Design review of a minibinder against a Methylocystis DUF2267 domain-containing protein

The starting design was an 83-residue minibinder that laid its first and fourth helices against a largely hydrophobic face of the target, a DUF2267 domain-containing protein from Methylocystis. All structures and binding effects described here were computed, not measured.

Target sequence: MEALIKRICESIGVDETVARAAVGHVLAFLQRELPNGPVADLIAKLPGSQEAIAAAASTHAEGLGGALEGLGGLIGGAAGDIMSLVGHLGGIGLGMGQMQKLAHEIFAHAEELVGKENVDKIIEAIPALAPFR

Starting design: SRRRREILLLILDFLFRMYRRDNDGDDSVARDFRRIRDPLRDGGDDVPDAVADFRDRVDDDDDDDLQFLITLLQIAIRELRRA

Predicted complex (target, then binder):
Amino acid sequence: MEALIKRICESIGVDETVARAAVGHVLAFLQRELPNGPVADLIAKLPGSQEAIAAAASTHAEGLGGALEGLGGLIGGAAGDIMSLVGHLGGIGLGMGQMQKLAHEIFAHAEELVGKENVDKIIEAIPALAPFR
Amino acid sequence: SRRRREILLLILDFLFRMYRRDNDGDDSVARDFRRIRDPLRDGGDDVPDAVADFRDRVDDDDDDDLQFLITLLQIAIRELRRA
Repeated sequence: MEALIKRICESIGVDETVARAAVGHVLAFLQRELPNGPVADLIAKLPGSQEAIAAAASTHAEGLGGALEGLGGLIGGAAGDIMSLVGHLGGIGLGMGQMQKLAHEIFAHAEELVGKENVDKIIEAIPALAPFR
Repeated sequence: SRRRREILLLILDFLFRMYRRDNDGDDSVARDFRRIRDPLRDGGDDVPDAVADFRDRVDDDDDDDLQFLITLLQIAIRELRRA
């Protein structure tokens, strides 16, 4: 977990508190979409990630981010969950460019931890994520 | 349907507002957004063409924020058509 947080801070220029919250929201989204299998394996290889996931689950986005979170519920499916995730990340202060870098860094780190084949399985299960890899 | 169109109009509005927030109130793409919004509001058949035209212009401009935004819009459109 700490290596991932350091990578994110350096890549997108946020402090550790924001990076942890961002990772928490992304992992919570992945766990919601795929509660077992490669996502569970990834989380098991990130000591401390469960605390970040739990904190993210208790957080509500506000302002413009909160509006996008609400619209995610109206869209439904993985697309709706992606919109909700964007709302949460915007709510903690990430811009759209930072969200793209965040996605790239998380997928790159996941490939190092669980292998390209398992990340491929995540994308196969959630095809809407393919453009963000 | 009318419900799907209303949801898409809200998505478009909030994505455009997010772009402006992240880009210091940049209105340079307001015309492009209206080219999608107006047919969508009026029930026109050219929404997919308008979105494709917007993506082509964005790909030429190297604006990563707009590329991200259009990707989100296209994902939402695809999901709402399935429902």

On binder helix 1, I7, L10, I11 and F14 covered the target's stretch from L64 to I75, while R21 and D22 hydrogen-bonded to target backbone between G90 and M96. On binder helix 4, F68, L72 and I75 met a surface that included target A79, V86 and F132. Both chains had an isoleucine at position 75. Each design was made from the parent sequence, meaning the best one up to that point.

The first design carried L10→F + D22→W on helix 1. L10 had touched target L71, and D22 had lain against target G95 while hydrogen-bonding to the M96 backbone. The binder with this pair was predicted to underperform the parent sequence by a wide margin. It could not be placed reliably on the target. Added bulk or the loss of the aspartate's hydrogen bond may have been responsible.

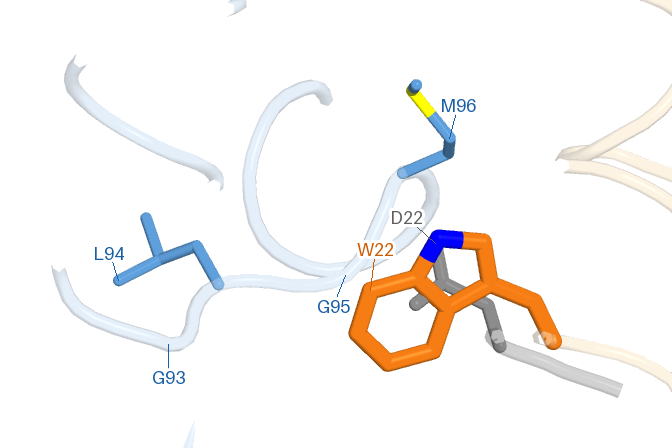
Binder D22→W beside target G93, L94, G95 and M96, with the old side chain gray, the new one orange and target residues blue. Dashes in these pictures mark polar contacts in a single prediction; some don't hold up in repeat predictions, and the text doesn't count them.

F68→Y added a hydroxyl to the helix 4 ring that sat among target V86, M96, M99, Q100 and F132. Its effect on binding was computed, and the call was strongly unfavorable. No dependable bound structure emerged. The likely difficulty was burying a polar group in a close-fitting, mostly hydrophobic pocket.

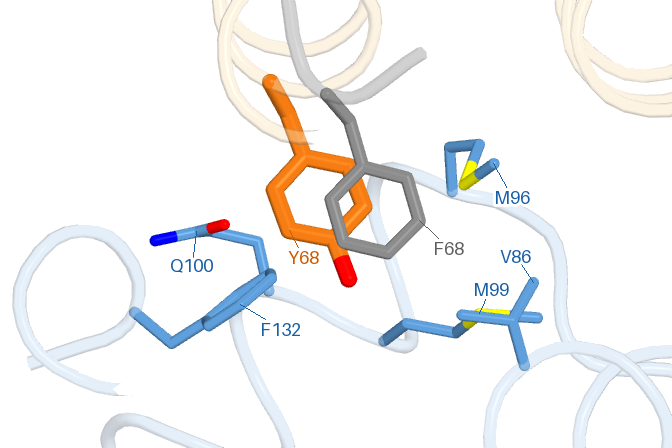
Binder F68→Y among target V86, M96, M99, Q100 and F132.

L10→Y + E79→R replaced the leucine against target L71 and a helix 4 glutamate against target I75, G76 and A79. Introducing them was predicted to lower binding. Y10 still met target L71, and R79 hydrogen-bonded to the backbone of target I75 and G76, but binder I7 lost target L74 and binder F14 lost target A67 and L71. Looser packing along helix 1 may have outweighed the new bonds.

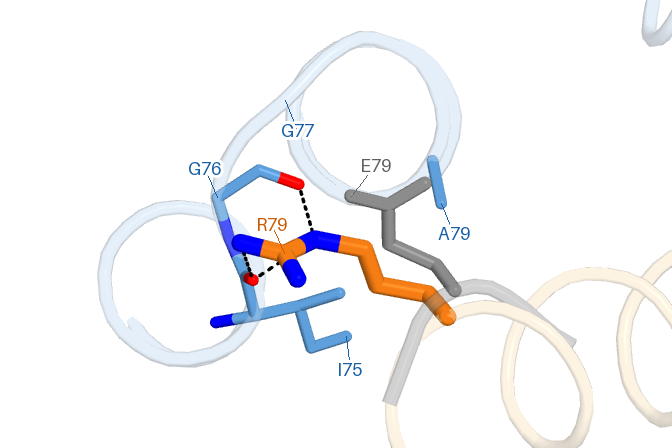
Binder E79→R near target I75, G76, G77 and A79.

L72→F enlarged a helix 4 residue that rested on target V86 and F132. The binder with this mutation fell far short of the parent sequence in predicted binding. Its position on the target was uncertain, plausibly because a rigid ring could not fit the space leucine had filled.

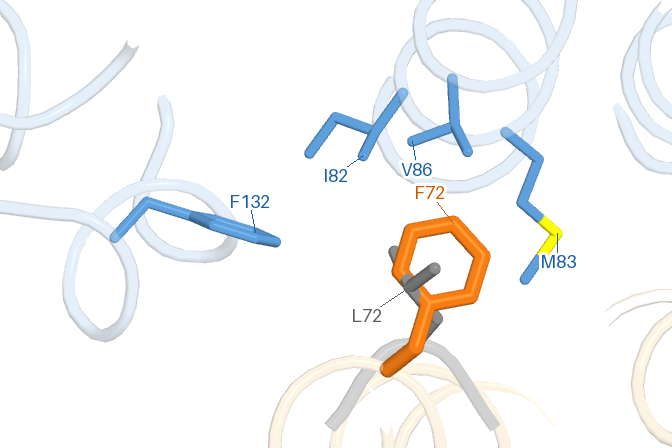
Binder L72→F with target I82, M83, V86 and F132.

I11→A shortened a helix 1 side chain that had touched target I75. The computed verdict on binding was favorable, and this design became the parent sequence. A11 only grazed target L71, but binder L15, I75 and L80 gained contacts with target M83, I82 and I75, respectively. Binder L10 lost target L71, and binder I75 lost target A128. Removing bulk probably allowed both helices to settle more comfortably against the target.

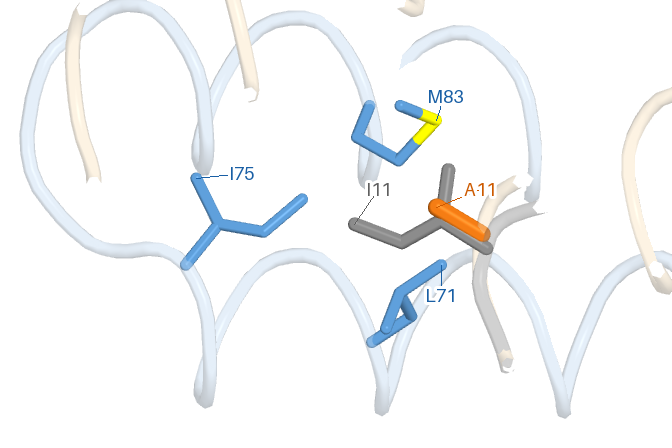
Binder I11→A facing target L71, I75 and M83.

F14→Y + D22→Y altered the ring that covered target L64, A67, L68 and L71, along with the aspartate at target G95 and M96. Introducing the tyrosines was expected to lower binding sharply. Y14 lost target L64, and Y22 bonded to the backbone of target L94 instead of M96. Binder R21 gave up its bonds to target G90 and L94, and binder M18 lost target L68. Either a hydroxyl in the hydrophobic patch or disruption at the loop could have caused the decline.

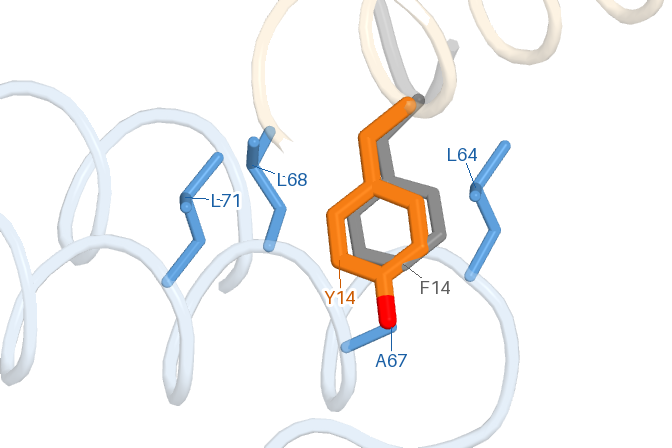
Binder F14→Y against target L64, A67, L68 and L71.

T71→N placed an amide on helix 4 where threonine had touched target P131 and F132. The predicted effect on binding was neutral, and the mutation was not kept. N71 retained the same neighbors. Binder R4, I7 and L8 gained contacts while F14, M18 and R21 lost some, shifts that may have canceled out.

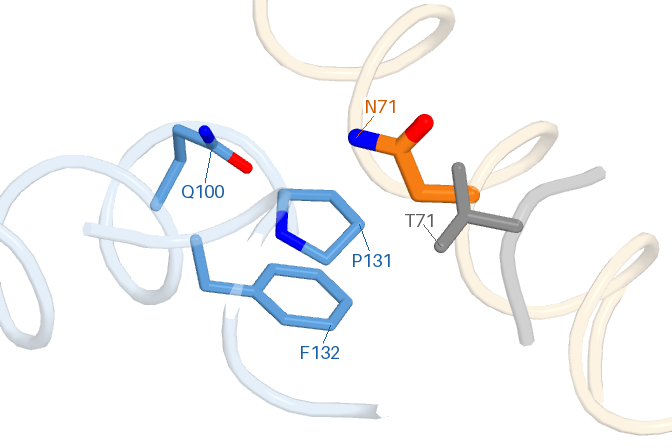
Binder T71→N beside target Q100, P131 and F132.

R17→A + A76→L trimmed a helix 1 arginine lying on target L64 and enlarged a helix 4 alanine next to target I75. The binder with both was predicted to outbind the parent sequence and took its place. A17 still touched target L64, and L76 reached target M83. Binder R4 and L8 engaged target I75 and binder L10 regained target L71, although binder F14, M18 and R21 lost contacts. Leucine against methionine was a plausible hydrophobic gain, but neither mutation was tested alone.

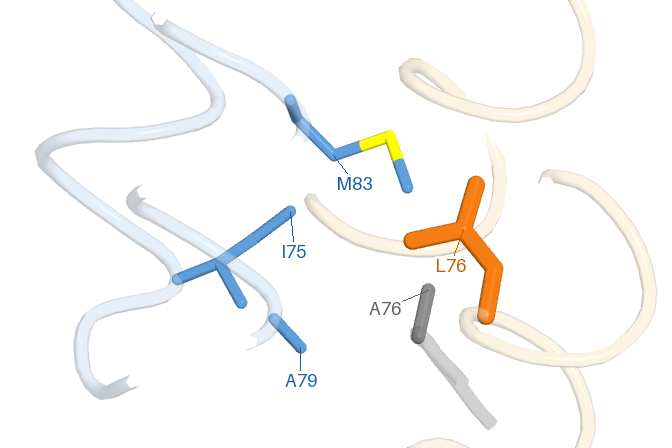
Binder A76→L near target I75, A79 and M83.

L8→I changed the branching of a helix 1 residue on target I75. Introducing it was predicted to leave binding intact, and the parent sequence kept leucine. I8 held the same contact, while binder I7 and A11 picked up target L71. The site apparently accepted either aliphatic shape.

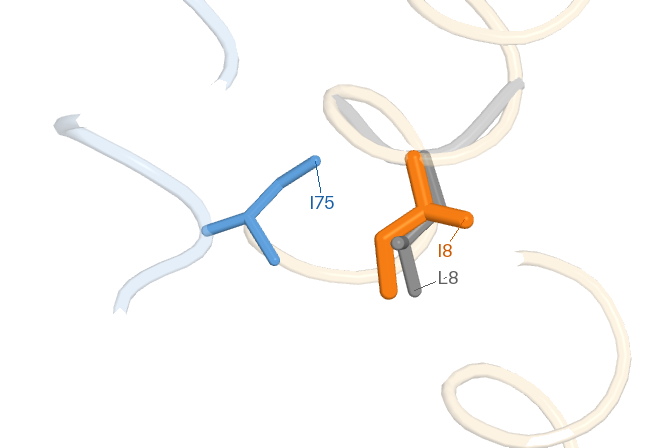
Binder L8→I next to target I75.

L69→T put a smaller, polar residue where helix 4 leaned on target M96. When binding was modelled, the call was strongly unfavorable. T69 scarcely reached the methionine. Binder M18, D22 and L72 made new contacts with it, while binder I7 lost target I75. Threonine probably covered the methionine poorly, and its lower helix propensity may have added to the cost.

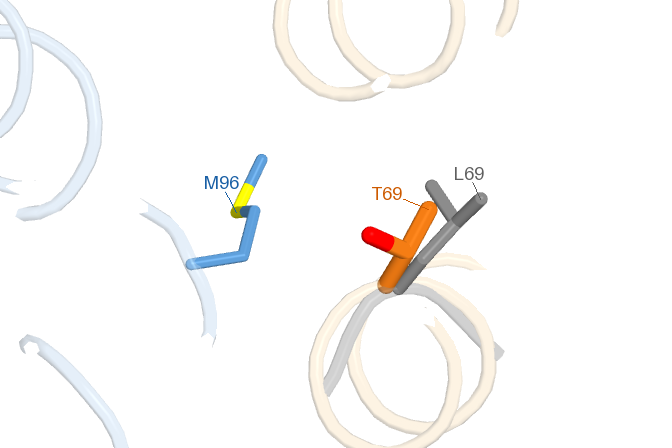
Binder L69→T next to target M96.

L72→M + E79→K changed the leucine on target M83, V86 and F132 and the glutamate on target A79. The binder with this pair was predicted to underperform the parent sequence badly. Yet both positions kept their partners, M72 adding target I82 and K79 adding target I75. Binder M18 shifted from target L64 to M96, and binder I75 lost target M83. These contacts did not explain so large a drop, though methionine's flexibility or the charge reversal might have contributed.

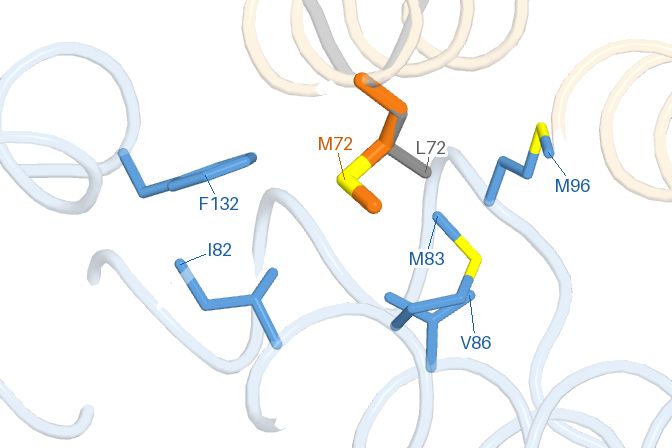
Binder L72→M among target I82, M83, V86, M96 and F132.

T71→N + I75→V combined the mutation beside target P131 and F132 with a shortening of binder I75, which touched target A79, I82, M83 and F132. Introducing them left predicted binding about the same, so the parent sequence stood. N71 hydrogen-bonded to the target P131 backbone, while V75 lost target I82 and binder D65 stopped packing against target M96. Small gains and losses may have balanced.

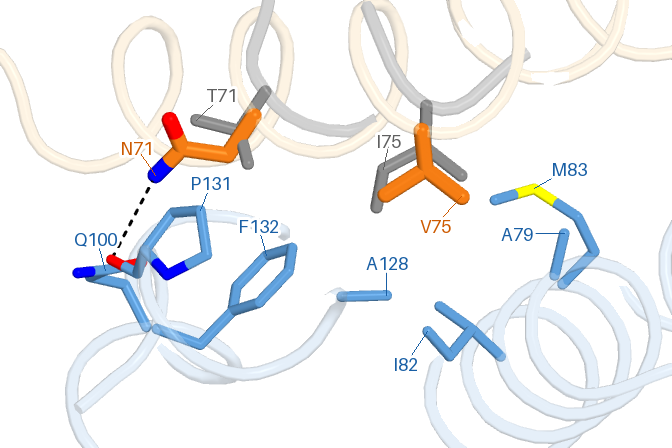
Binder T71→N + I75→V with target A79, I82, M83, Q100, A128, P131 and F132.

A11→K + I75→Y enlarged both the alanine that skimmed target L68, L71 and I75 and the isoleucine seated on target A79, I82, M83 and F132. The computed effect on binding was strongly unfavorable. K11 reached target I75 and M83, while Y75 left the isoleucine's site for target P127 and A128. Binder R4, I7 and L8 lost contacts, although F14 and R21 regained some. A charge among hydrophobic residues and an oversized ring were both plausible causes.

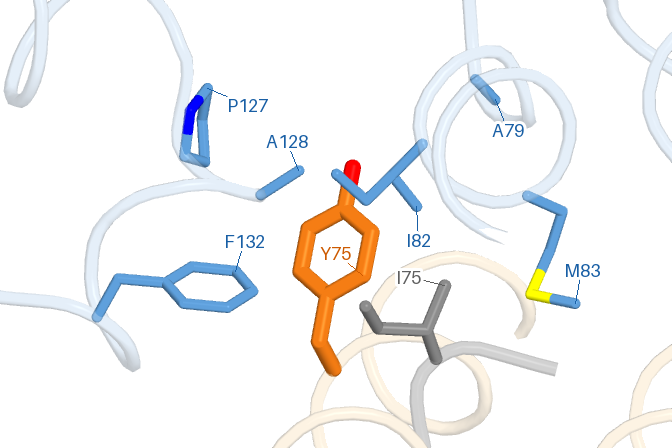
Binder I75→Y with target A79, I82, M83, P127, A128 and F132.

M18→F + I75→V replaced the helix 1 methionine on target L64, L68 and V86 and again shortened the isoleucine by target I82. The binder with these mutations trailed the parent sequence in predicted binding. F18 turned toward target G90, M96 and M99, and V75 lost target I82. Because valine had been tolerated alongside N71, suspicion fell on the ring vacating the methionine's site.

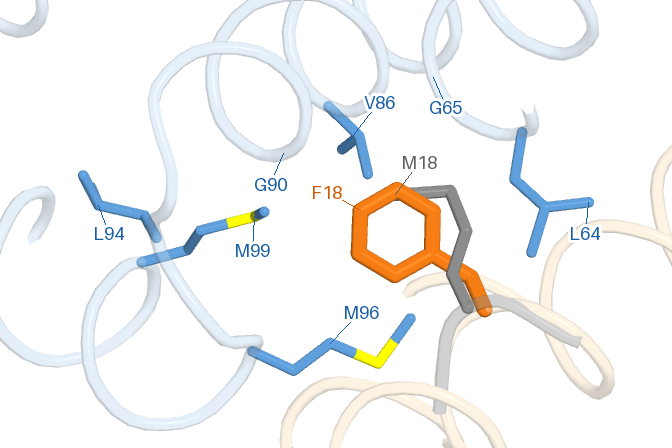
Binder M18→F with target L64, G65, V86, G90, L94, M96 and M99.

I75→V was then made alone, at the binder position touching target A79, I82, M83 and F132. Introducing it was expected to preserve binding, and it was not carried forward. V75 kept all those partners except I82, and binder F68 lost target V86. The extra methyl group of isoleucine seemed dispensable, which pointed to M18→F as the liability in the preceding design.

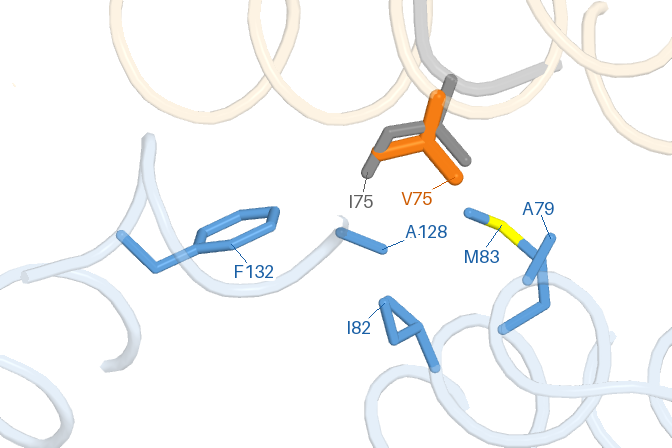
Binder I75→V among target A79, I82, M83, A128 and F132.

D22→L + L69→K removed a charge beside target G95 and put one where leucine had covered target M96. The prediction for binding was strongly unfavorable. There was no trustworthy complex to inspect. As with threonine at position 69, losing hydrophobic cover over the methionine was a reasonable explanation, but a contribution from L22 could not be excluded.

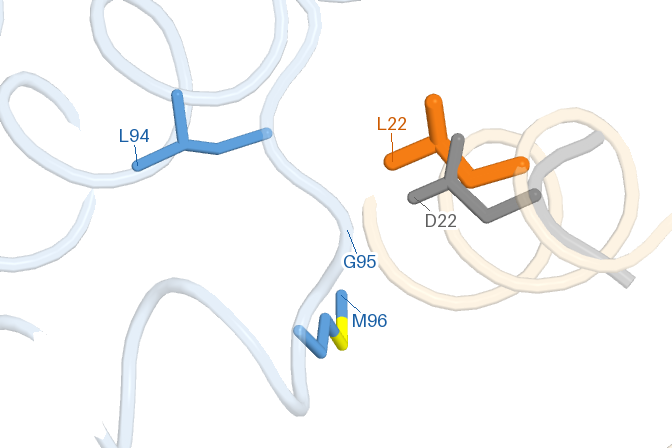
Binder D22→L beside target L94, G95 and M96.

I7→V + I75→H changed a helix 1 isoleucine on target L74 and I75 and the helix 4 isoleucine on target A79, I82, M83 and F132. The binder with both was predicted to bind far more weakly than the parent sequence. V7 kept its partners and added target L71. H75 traded the entire former site for packing and a backbone hydrogen bond at target A128. That departure resembled the one made by tyrosine and was the likelier cause.

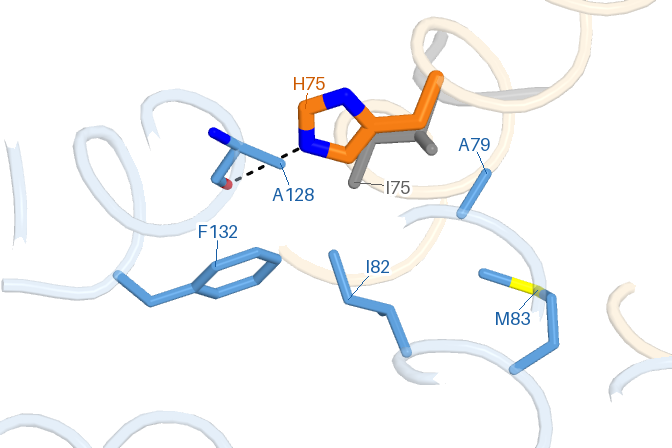
Binder I75→H with target A79, I82, M83, A128 and F132.

L66→A + T71→N changed a helix 4 leucine that had no persistent target contact and the threonine on target P131 and F132. Introducing them was predicted to raise binding, and both were kept. A66 also made no lasting contact, and N71 retained the threonine's neighbors. Binder R21 left target L64 and regained its bond to the G90 backbone, while binder I75 added target A128. The earlier neutral results with N71 suggested an indirect effect of A66 or of the combination, but local contacts offered no explanation.

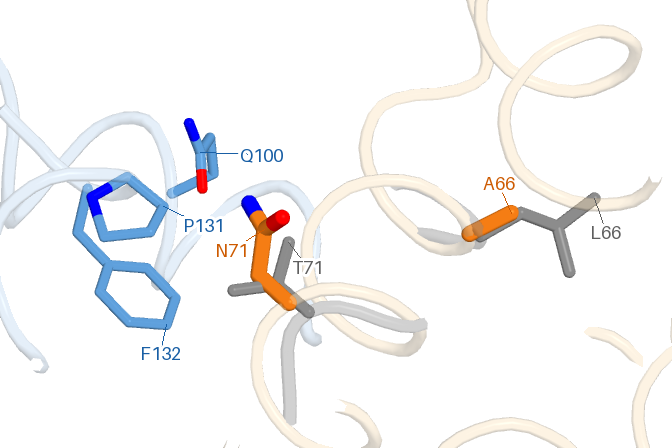
Binder L66→A + T71→N, shown with target Q100, P131 and F132.

That design was the best overall and was predicted to bind far better than the start. It carried I11→A + R17→A + L66→A + T71→N + A76→L, and its interface was modelled with confidence.

Final design: SRRRREILLLALDFLFAMYRRDNDGDDSVARDFRRIRDPLRDGGDDVPDAVADFRDRVDDDDDDDAQFLINLLQILIRELRRA

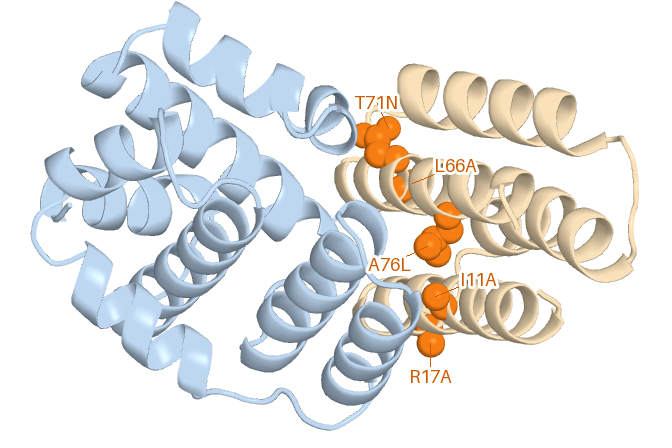
The whole final complex, with the target pale blue, the binder pale orange and side chains that differ from the start as orange spheres.

The predictions favored a closely fitted hydrophobic face spread over two binder helices. On helix 4, that meant F68 in the pocket around target V86, M99 and F132, L69 over target M96, L72 and L76 against target M83, and isoleucine or valine at position 75. On helix 1, I7, L8, L10, F14, L15 and a flexible M18 covered the target's leucine-rich stretch, with a small residue preferred at position 11. Binder R4, R21 and D65 supplied hydrogen bonds to target backbone. Binder position 8 accepted isoleucine and position 71 asparagine, while the alanines at 17 and 66, like L76, were supported only as parts of pairs.

The predictions argued most directly against a hydroxyl on binder F68, a ring at 72 and a small polar residue at 69. Paired mutations also cautioned against aromatics at 10, 18, 22 and 75, tyrosine at 14, methionine at 72 and positive charge at 11, 69 or 79. New hydrogen bonds did not rescue designs that displaced the established packing, and side chains sized to fit generally fared better than bulkier ones.